Client: Which surface of the target, the tRNA threonylcarbamoyladenosine biosynthesis protein TsaE from Alphaproteobacteria, does my binder cover?

Target: MTLSININLKSEKDTLKFGSNLAKIAKCGDIFALSGDLGTGKTVVARGFIKQVIGNDTNVASPTFNLVNTYESNKGTIWHFDLYRLKNSREIEELGLDEAISEGICIIEWPEKATNEIPKNRLCIFLKESEQTGVRSVQITSHGSWKDRIVKFNKKYGA

Starting binder: MLTPAEAREAAEVAELIAQLENLEGQLQRFLRRFGPRSRRSRRYLRLMRFALRRLQGYPRNSNISRFWVERYEFLIRRYERRLRRRRR

Modelled complex:
Amino acid sequence: MTLSININLKSEKDTLKFGSNLAKIAKCGDIFALSGDLGTGKTVVARGFIKQVIGNDTNVASPTFNLVNTYESNKGTIWHFDLYRLKNSREIEELGLDEAISEGICIIEWPEKATNEIPKNRLCIFLKESEQTGVRSVQITSHGSWKDRIVKFNKKYGA
Amino acid sequence: MLTPAEAREAAEVAELIAQLENLEGQLQRFLRRFGPRSRRSRRYLRLMRFALRRLQGYPRNSNISRFWVERYEFLIRRYERRLRRRRR
Repeated sequence: MTLSININLKSEKDTLKFGSNLAKIAKCGDIFALSGDLGTGKTVVARGFIKQVIGNDTNVASPTFNLVNTYESNKGTIWHFDLYRLKNSREIEELGLDEAISEGICIIEWPEKATNEIPKNRLCIFLKESEQTGVRSVQITSHGSWKDRIVKFNKKYGA
Repeated sequence: MLTPAEAREAAEVAELIAQLENLEGQLQRFLRRFGPRSRRSRRYLRLMRFALRRLQGYPRNSNISRFWVERYEFLIRRYERRLRRRRR
């Protein structure tokens, strides 16, 4: 059974806070799969997430050309992947996906570029630009162990 | 004056160089703290090799990209030699 939650993000500030709230429930082995077209706020979610764990002074940019950045933390290593320019879906293994899952937390932009390589036990976050300018529609879809966790997330941070 | 394609290439190369510099800094830090056999040292060398391979995909007619490719080819070979000497 798949459980879905819909959230509207009305500004960049709201998008950063959404990422920050995800970070507050994150634990080692978690995979956050961020989907959506260019400019829908995937990197802003990742930034809010990483700043929550590492600190507000941390510079967070999408690893557009080297495909992965890592951030060392007391929660383990945070692995920020951007797979847009992935040449071959198997390159994600060379980038260290198995290590990332065993020792840290994965945030993956453009996960559809490596669908078969990414474990199904992940939180899928789909961002879509709303018809209202500046508003983002977010659909969160749970898989595996995430089903109970997104209910708790929605109770605490929903609305 | 650069064409749009040349300007895009220059920006992509510059970003890869910045990432290689950051990865090398992390590799040096973990080599000093934990030595050449640590998982962290191997991680950052692996990521440097991946980034170099991306950089090598750019045309070598640019003096800037050729310089940086040659620099990182040299540096990575040095690090590889250092990390491989004591494998177990």

Consultant: It covers a strand edge, neighbouring loops and a glutamate-rich helical stretch, mainly using its first two helices. All structures and binding outcomes here are computed, not measured.

Client: On the binder's second helix, Leu47 rests against target Val68 and Leu95, while third-helix Ser65 makes no steady contact. Is L47F/S65K expected to keep, gain or lose binding?

Consultant: It is likely to gain binding, and becomes the baseline. Phe47 meets target Val68, Thr70 and Trp79. Lys65 stays clear, so the larger ring filling that patch is the probable, though not isolated, cause.

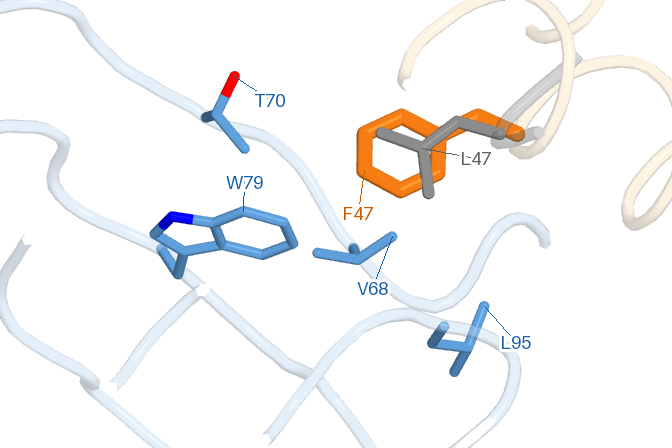
L47F beside Val68, Thr70, Trp79 and Leu95, with the old side chain gray, the new orange and target residues blue. Here and below, any dashes link polar atoms that lie close in one sampled model; only those that persist from model to model count as bonds in the text.

Client: Binder Tyr44 hydrogen-bonds to target Thr70, and loop residue Tyr58 grazes target Phe65. Does Y44P/Y58F improve binding?

Consultant: No, predicted binding worsens. Neither new residue holds a contact. Proline cannot replace those hydrogen bonds and may distort the second helix.

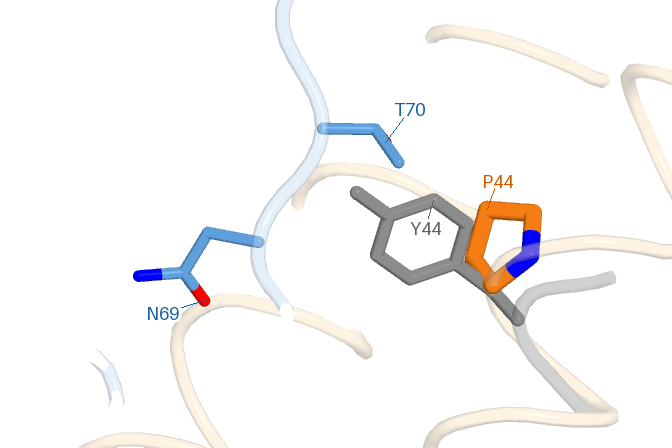
Y44P beside target Asn69 and Thr70.

Client: Binder Phe50 lies against target Leu67, Glu91, Glu94 and Leu95. Arg54 pairs with target Glu91, leans on Lys87 and hydrogen-bonds to Arg85's backbone. Any binding penalty from F50D/R54F?

Consultant: Yes, a large predicted penalty, with no reliable pose. Aspartate would put negative charge among leucines and glutamates, while phenylalanine cannot form arginine's polar bonds.

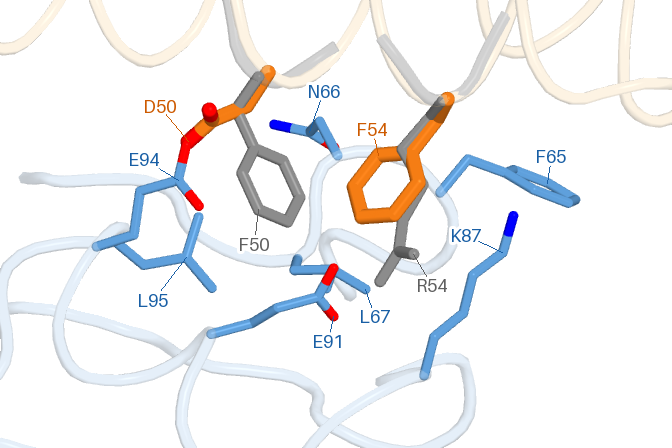
F50D/R54F laid onto the baseline's pose, near target Leu67, Lys87, Glu91, Glu94 and Leu95.

Client: First-helix Phe30 brushes target Glu72, and second-helix Arg39 rests on target Glu99. Is binding preserved, improved or reduced following F30Y/R39A?

Consultant: Preserved, in the model. Tyr30 adds a hydrogen bond to Glu72, and Ala39 hardly reaches Glu99. Both positions may be peripheral, or the effects may cancel. The baseline stays.

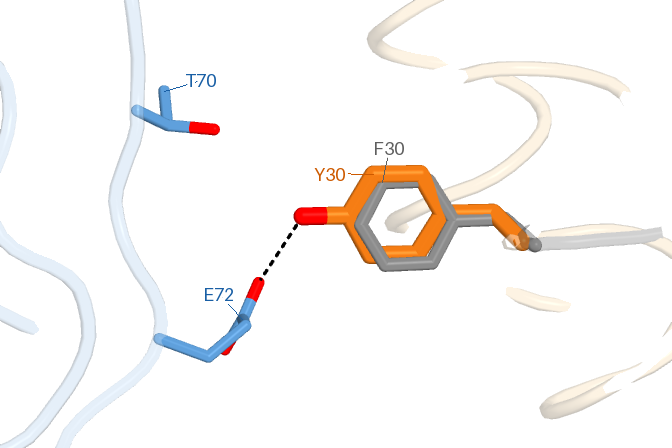
F30Y beside target Thr70 and Glu72.

Client: Binder Arg43 forms salt bridges with target Glu72, Glu99 and Glu103 and touches Trp79; Arg54 pairs with Glu91. Is R43N/R54Q worth synthesizing for tighter binding?

Consultant: No, it is predicted to bind worse. Asn43 keeps Trp79 and hydrogen-bonds to Glu99, while Gln54 touches only target Phe65. Neutral amides give up the salt bridges at both positions, a likely cost on this acidic surface.

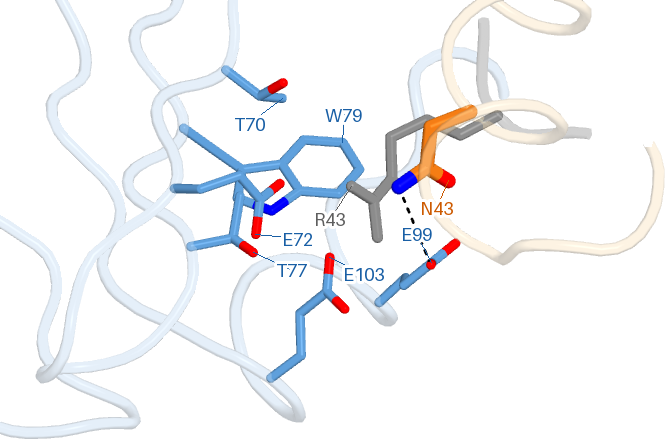
R43N beside target Glu72, Trp79, Glu99 and Glu103.

Client: First-helix Gln19 touches target Asn66, and Arg54 reaches both Glu91 and Arg85's backbone. Should Q19Y/R54K keep, gain or lose binding?

Consultant: It is expected to lose binding. Tyr19 hydrogen-bonds to target Asn66 and Val68's backbone. Lys54 keeps Glu91 but drops the backbone bond, so charge alone may not replace arginine's branched tip, although tyrosine could also be responsible.

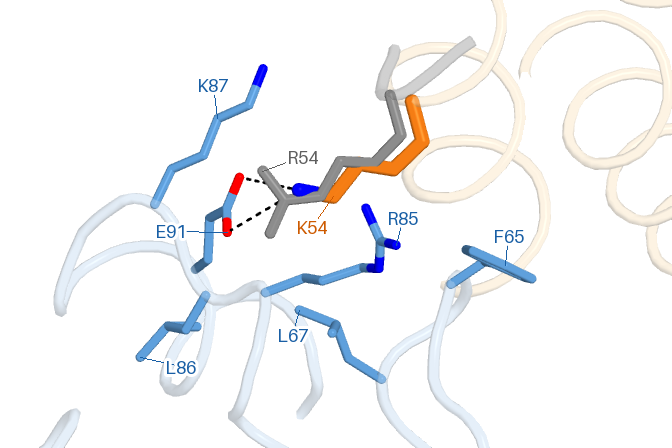
R54K beside target Arg85, Lys87 and Glu91.

Client: Binder Phe50 sits against the target's two leucines, and Arg53, a turn further along, pairs with target Glu94. Does F50M/R53H improve binding?

Consultant: No, modelled binding is weaker. Met50 loses Leu67 but keeps its other partners, and His53 trades the salt bridge for a hydrogen bond to target Lys87. Either loss could explain it.

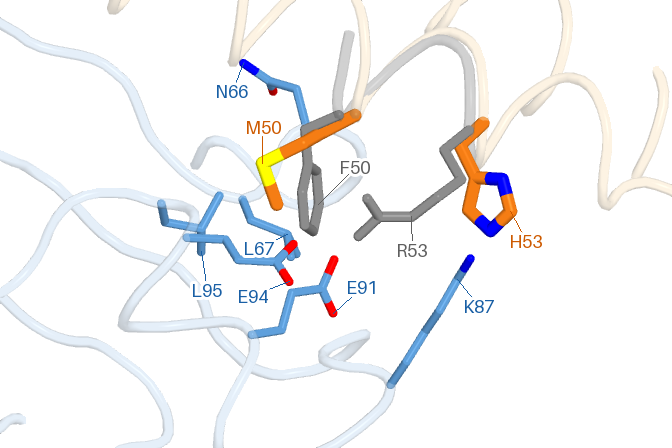
F50M/R53H beside target Leu67, Lys87, Glu94 and Leu95.

Client: Binder Arg39 touches target Glu99, and Arg43 bridges the glutamate cluster. Any penalty from R39N/R43F?

Consultant: Yes, a heavy predicted one, without a dependable pose. Position 39 accepted alanine earlier, so I suspect chiefly the uncharged ring facing those glutamates.

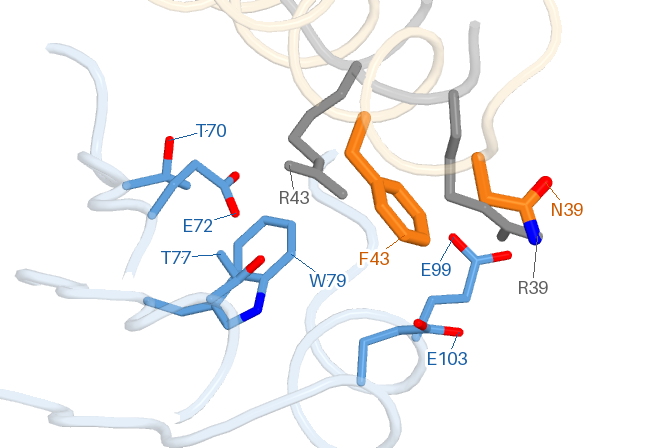
R39N/R43F beside target Glu72, Trp79, Glu99 and Glu103.

Client: With Arg43 at that cluster and Phe50 on target Leu67 and Leu95, is binding preserved, improved or reduced following R43I/F50H?

Consultant: Sharply reduced, by prediction, and the placement is uncertain. Isoleucine offers the glutamates no charge, and the more polar histidine probably suits the leucines poorly.

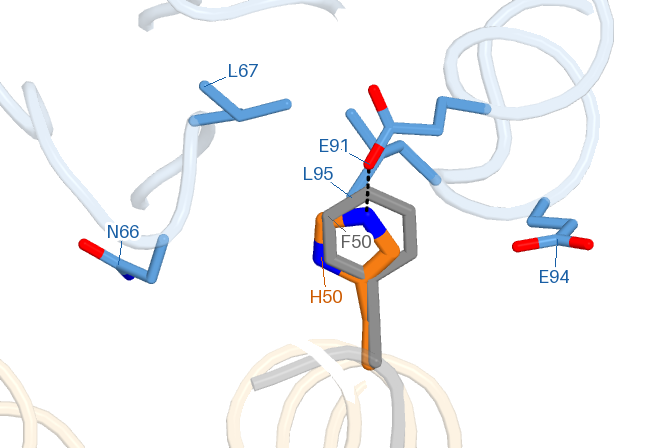
F50H beside target Leu67, Glu91, Glu94 and Leu95.

Client: Second-helix Arg46 pairs with target Glu99 and hydrogen-bonds to Glu94's backbone; Phe47 covers Val68, Thr70 and Trp79. Is R46Y/F47L worth making?

Consultant: No, it is expected to bind far worse, and no clear pose emerges. Leu47 was workable in the starting design, so losing Arg46's polar bonds probably adds to the cost of removing the ring.

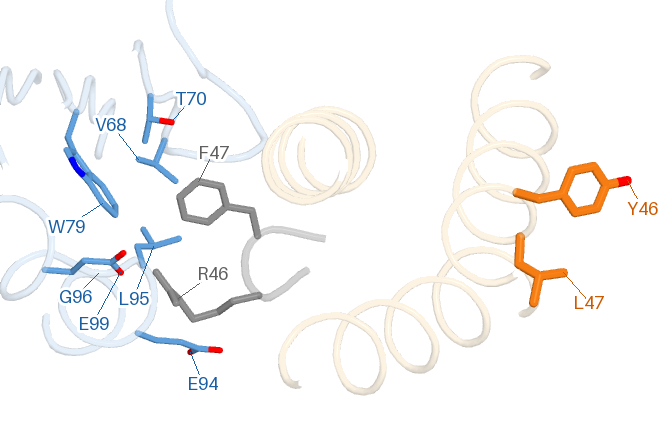
R46Y/F47L laid onto the baseline's pose, near target Val68, Trp79, Glu94 and Glu99.

Client: Binder Phe47 touches target Val68 and Trp79, and Arg53 pairs with Glu94. Would F47E/R53N keep, gain or lose binding?

Consultant: It is predicted to lose a great deal, with no trustworthy pose. Glutamate would bring charge into a largely nonpolar patch, and asparagine cannot form the salt bridge.

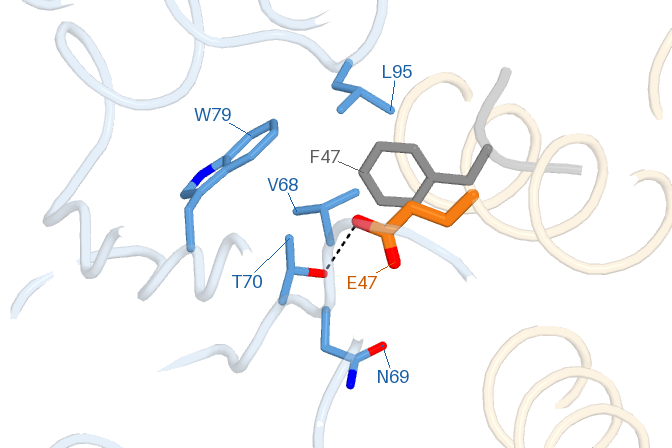
F47E beside target Val68, Thr70, Trp79 and Leu95.

Client: On the first helix, Glu15 touches target Phe65, while Arg29 has no lasting contact. Does E15A/R29F improve binding?

Consultant: No, it is computed to be roughly neutral, so the baseline stands. Ala15 still touches Phe65 and Phe29 stays clear, suggesting neither original side chain contributes much.

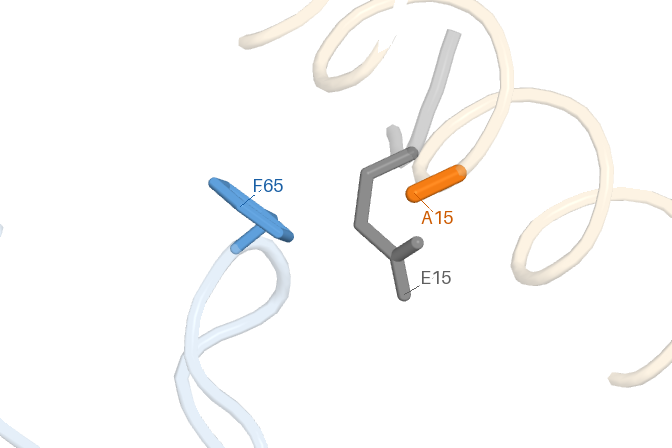
E15A beside target Phe65.

Client: Binder Phe30 skims target Glu72, and Arg54 bonds to Glu91 and Arg85's backbone. Any penalty from F30V/R54V?

Consultant: Yes, the model predicts one. Val30 loses contact and Val54 only grazes target Phe65. Arginine's lost polar bonds seem the likelier cause, since Phe30 contributed little contact.

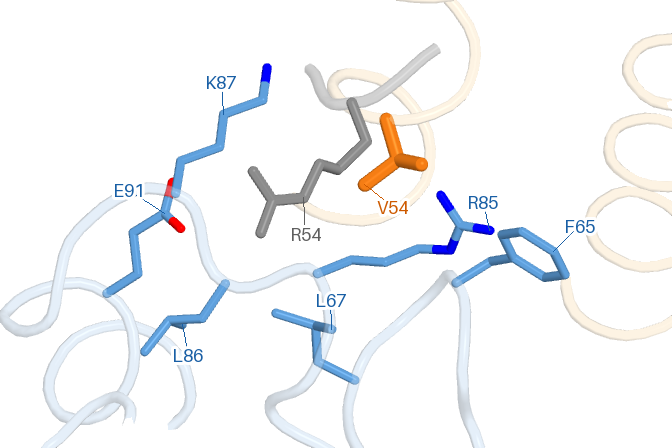
R54V beside target Phe65, Arg85, Lys87 and Glu91.

Client: Binder Phe50 and Arg53 both meet target Glu94, with the ring also on the leucines. Is binding preserved, improved or reduced following F50K/R53N?

Consultant: Greatly reduced in the prediction, with no credible pose. Despite nearby glutamates, lysine probably cannot replace the ring's packing, and Arg53's charge goes too.

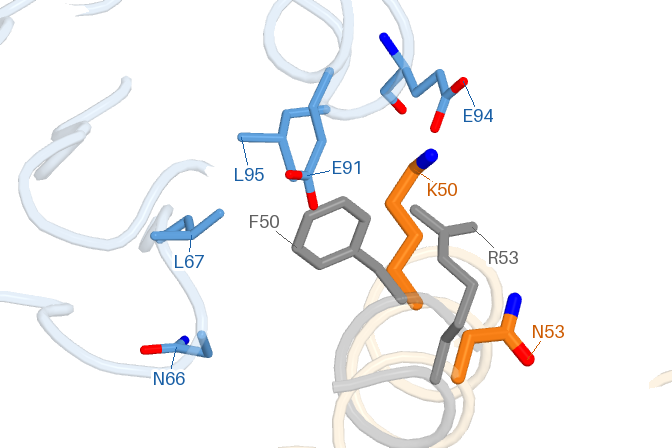
F50K/R53N beside target Leu67, Glu91, Glu94 and Leu95.

Client: First-helix Leu23 lightly touches target Asn66, as Tyr58 does Phe65. Is L23A/Y58D worth synthesizing?

Consultant: No, weaker binding is expected. Both contacts vanish, binder Glu12 and Leu16 leave target Phe65, and Glu12 loses its salt bridge to target Arg85. These lightly touching residues may help position the first helix.

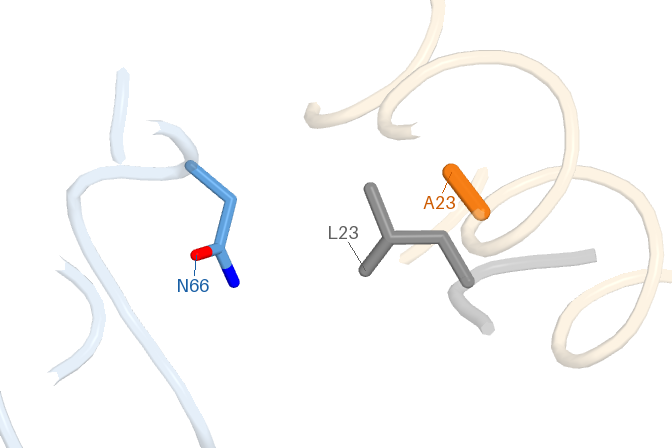
L23A beside target Asn66.

Client: Binder Gln19 rests on target Asn66, and second-helix Ala51 has no steady contact. Is Q19E/A51V expected to keep, gain or lose binding?

Consultant: It is likely to gain binding, and becomes the baseline. Glu19 hydrogen-bonds to the target backbone from Thr64 to Asn66 and to Thr64's side chain. Val51 nestles against Phe65 and Asn66, and binder Arg54 also gains Phe65, though Glu12 and Glu15 let go of it. A carboxylate suits exposed backbone amides and valine plausibly fills a gap, but their contributions cannot be separated.

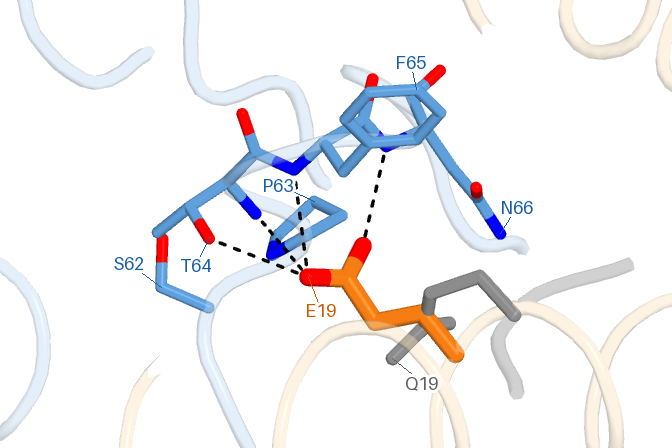
Q19E beside the target loop from Ser62 to Asn66.

Client: Binder Glu15 now lacks a steady contact, while Phe50 still meets target Leu67, Glu91, Glu94 and Leu95. Does E15M/F50V improve binding?

Consultant: No, predicted binding is far worse. Met15 touches target Phe65, but Val50 loses Leu67 and Glu91, and binder Glu19 loses its bonds to Thr64. Valine is probably too short to span the patch.

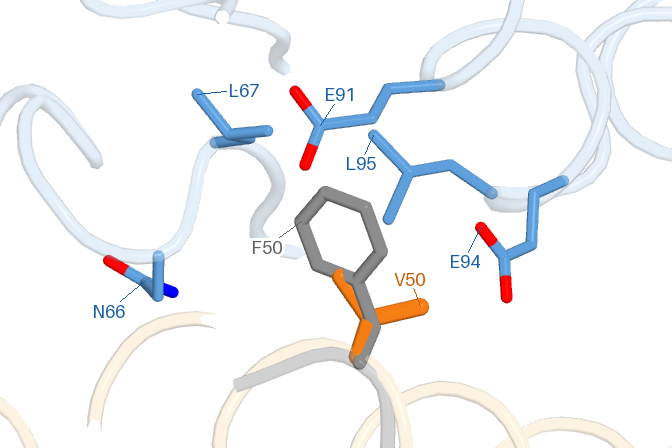
F50V beside target Leu67, Glu91, Glu94 and Leu95.

Client: Which design comes out best?

Consultant: The Q19E/L47F/A51V/S65K mutant, predicted to bind far better than the start, with a confidently modelled interface.

Final binder: MLTPAEAREAAEVAELIAELENLEGQLQRFLRRFGPRSRRSRRYLRFMRFVLRRLQGYPRNSNIKRFWVERYEFLIRRYERRLRRRRR

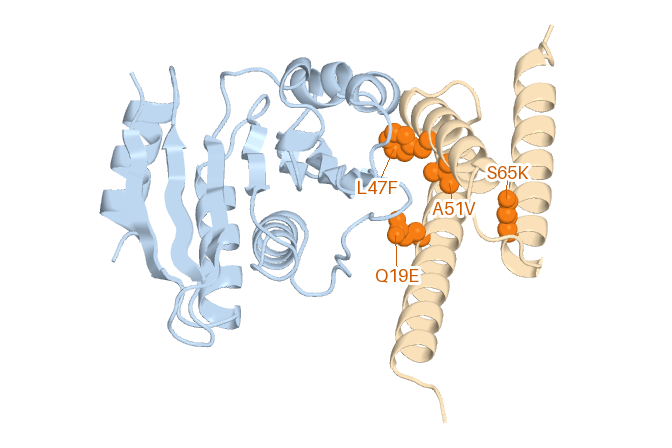
The final complex, with target pale blue, binder pale orange and side chains differing from the start as orange spheres.

Client: What does this target want from a binder?

Consultant: The predictions favor phenylalanines at binder positions 47 and 50, covering target Val68 and Trp79, and Leu67 and Leu95, respectively. Around them, they favor arginines at 43, 46 and 53 facing the glutamates, Arg54 bonding to the target backbone, and Tyr44 bonding to Thr70. For the target's Phe65 loop, they favor Glu19 together with Val51.

Binder positions 15, 29, 30 and 39 look more tolerant. Because substitutions come in pairs, individual roles remain inferences, but the predictions argue against charged or smaller residues at 47 and 50, proline at 44, and replacing the arginines at 43, 46, 53 and 54.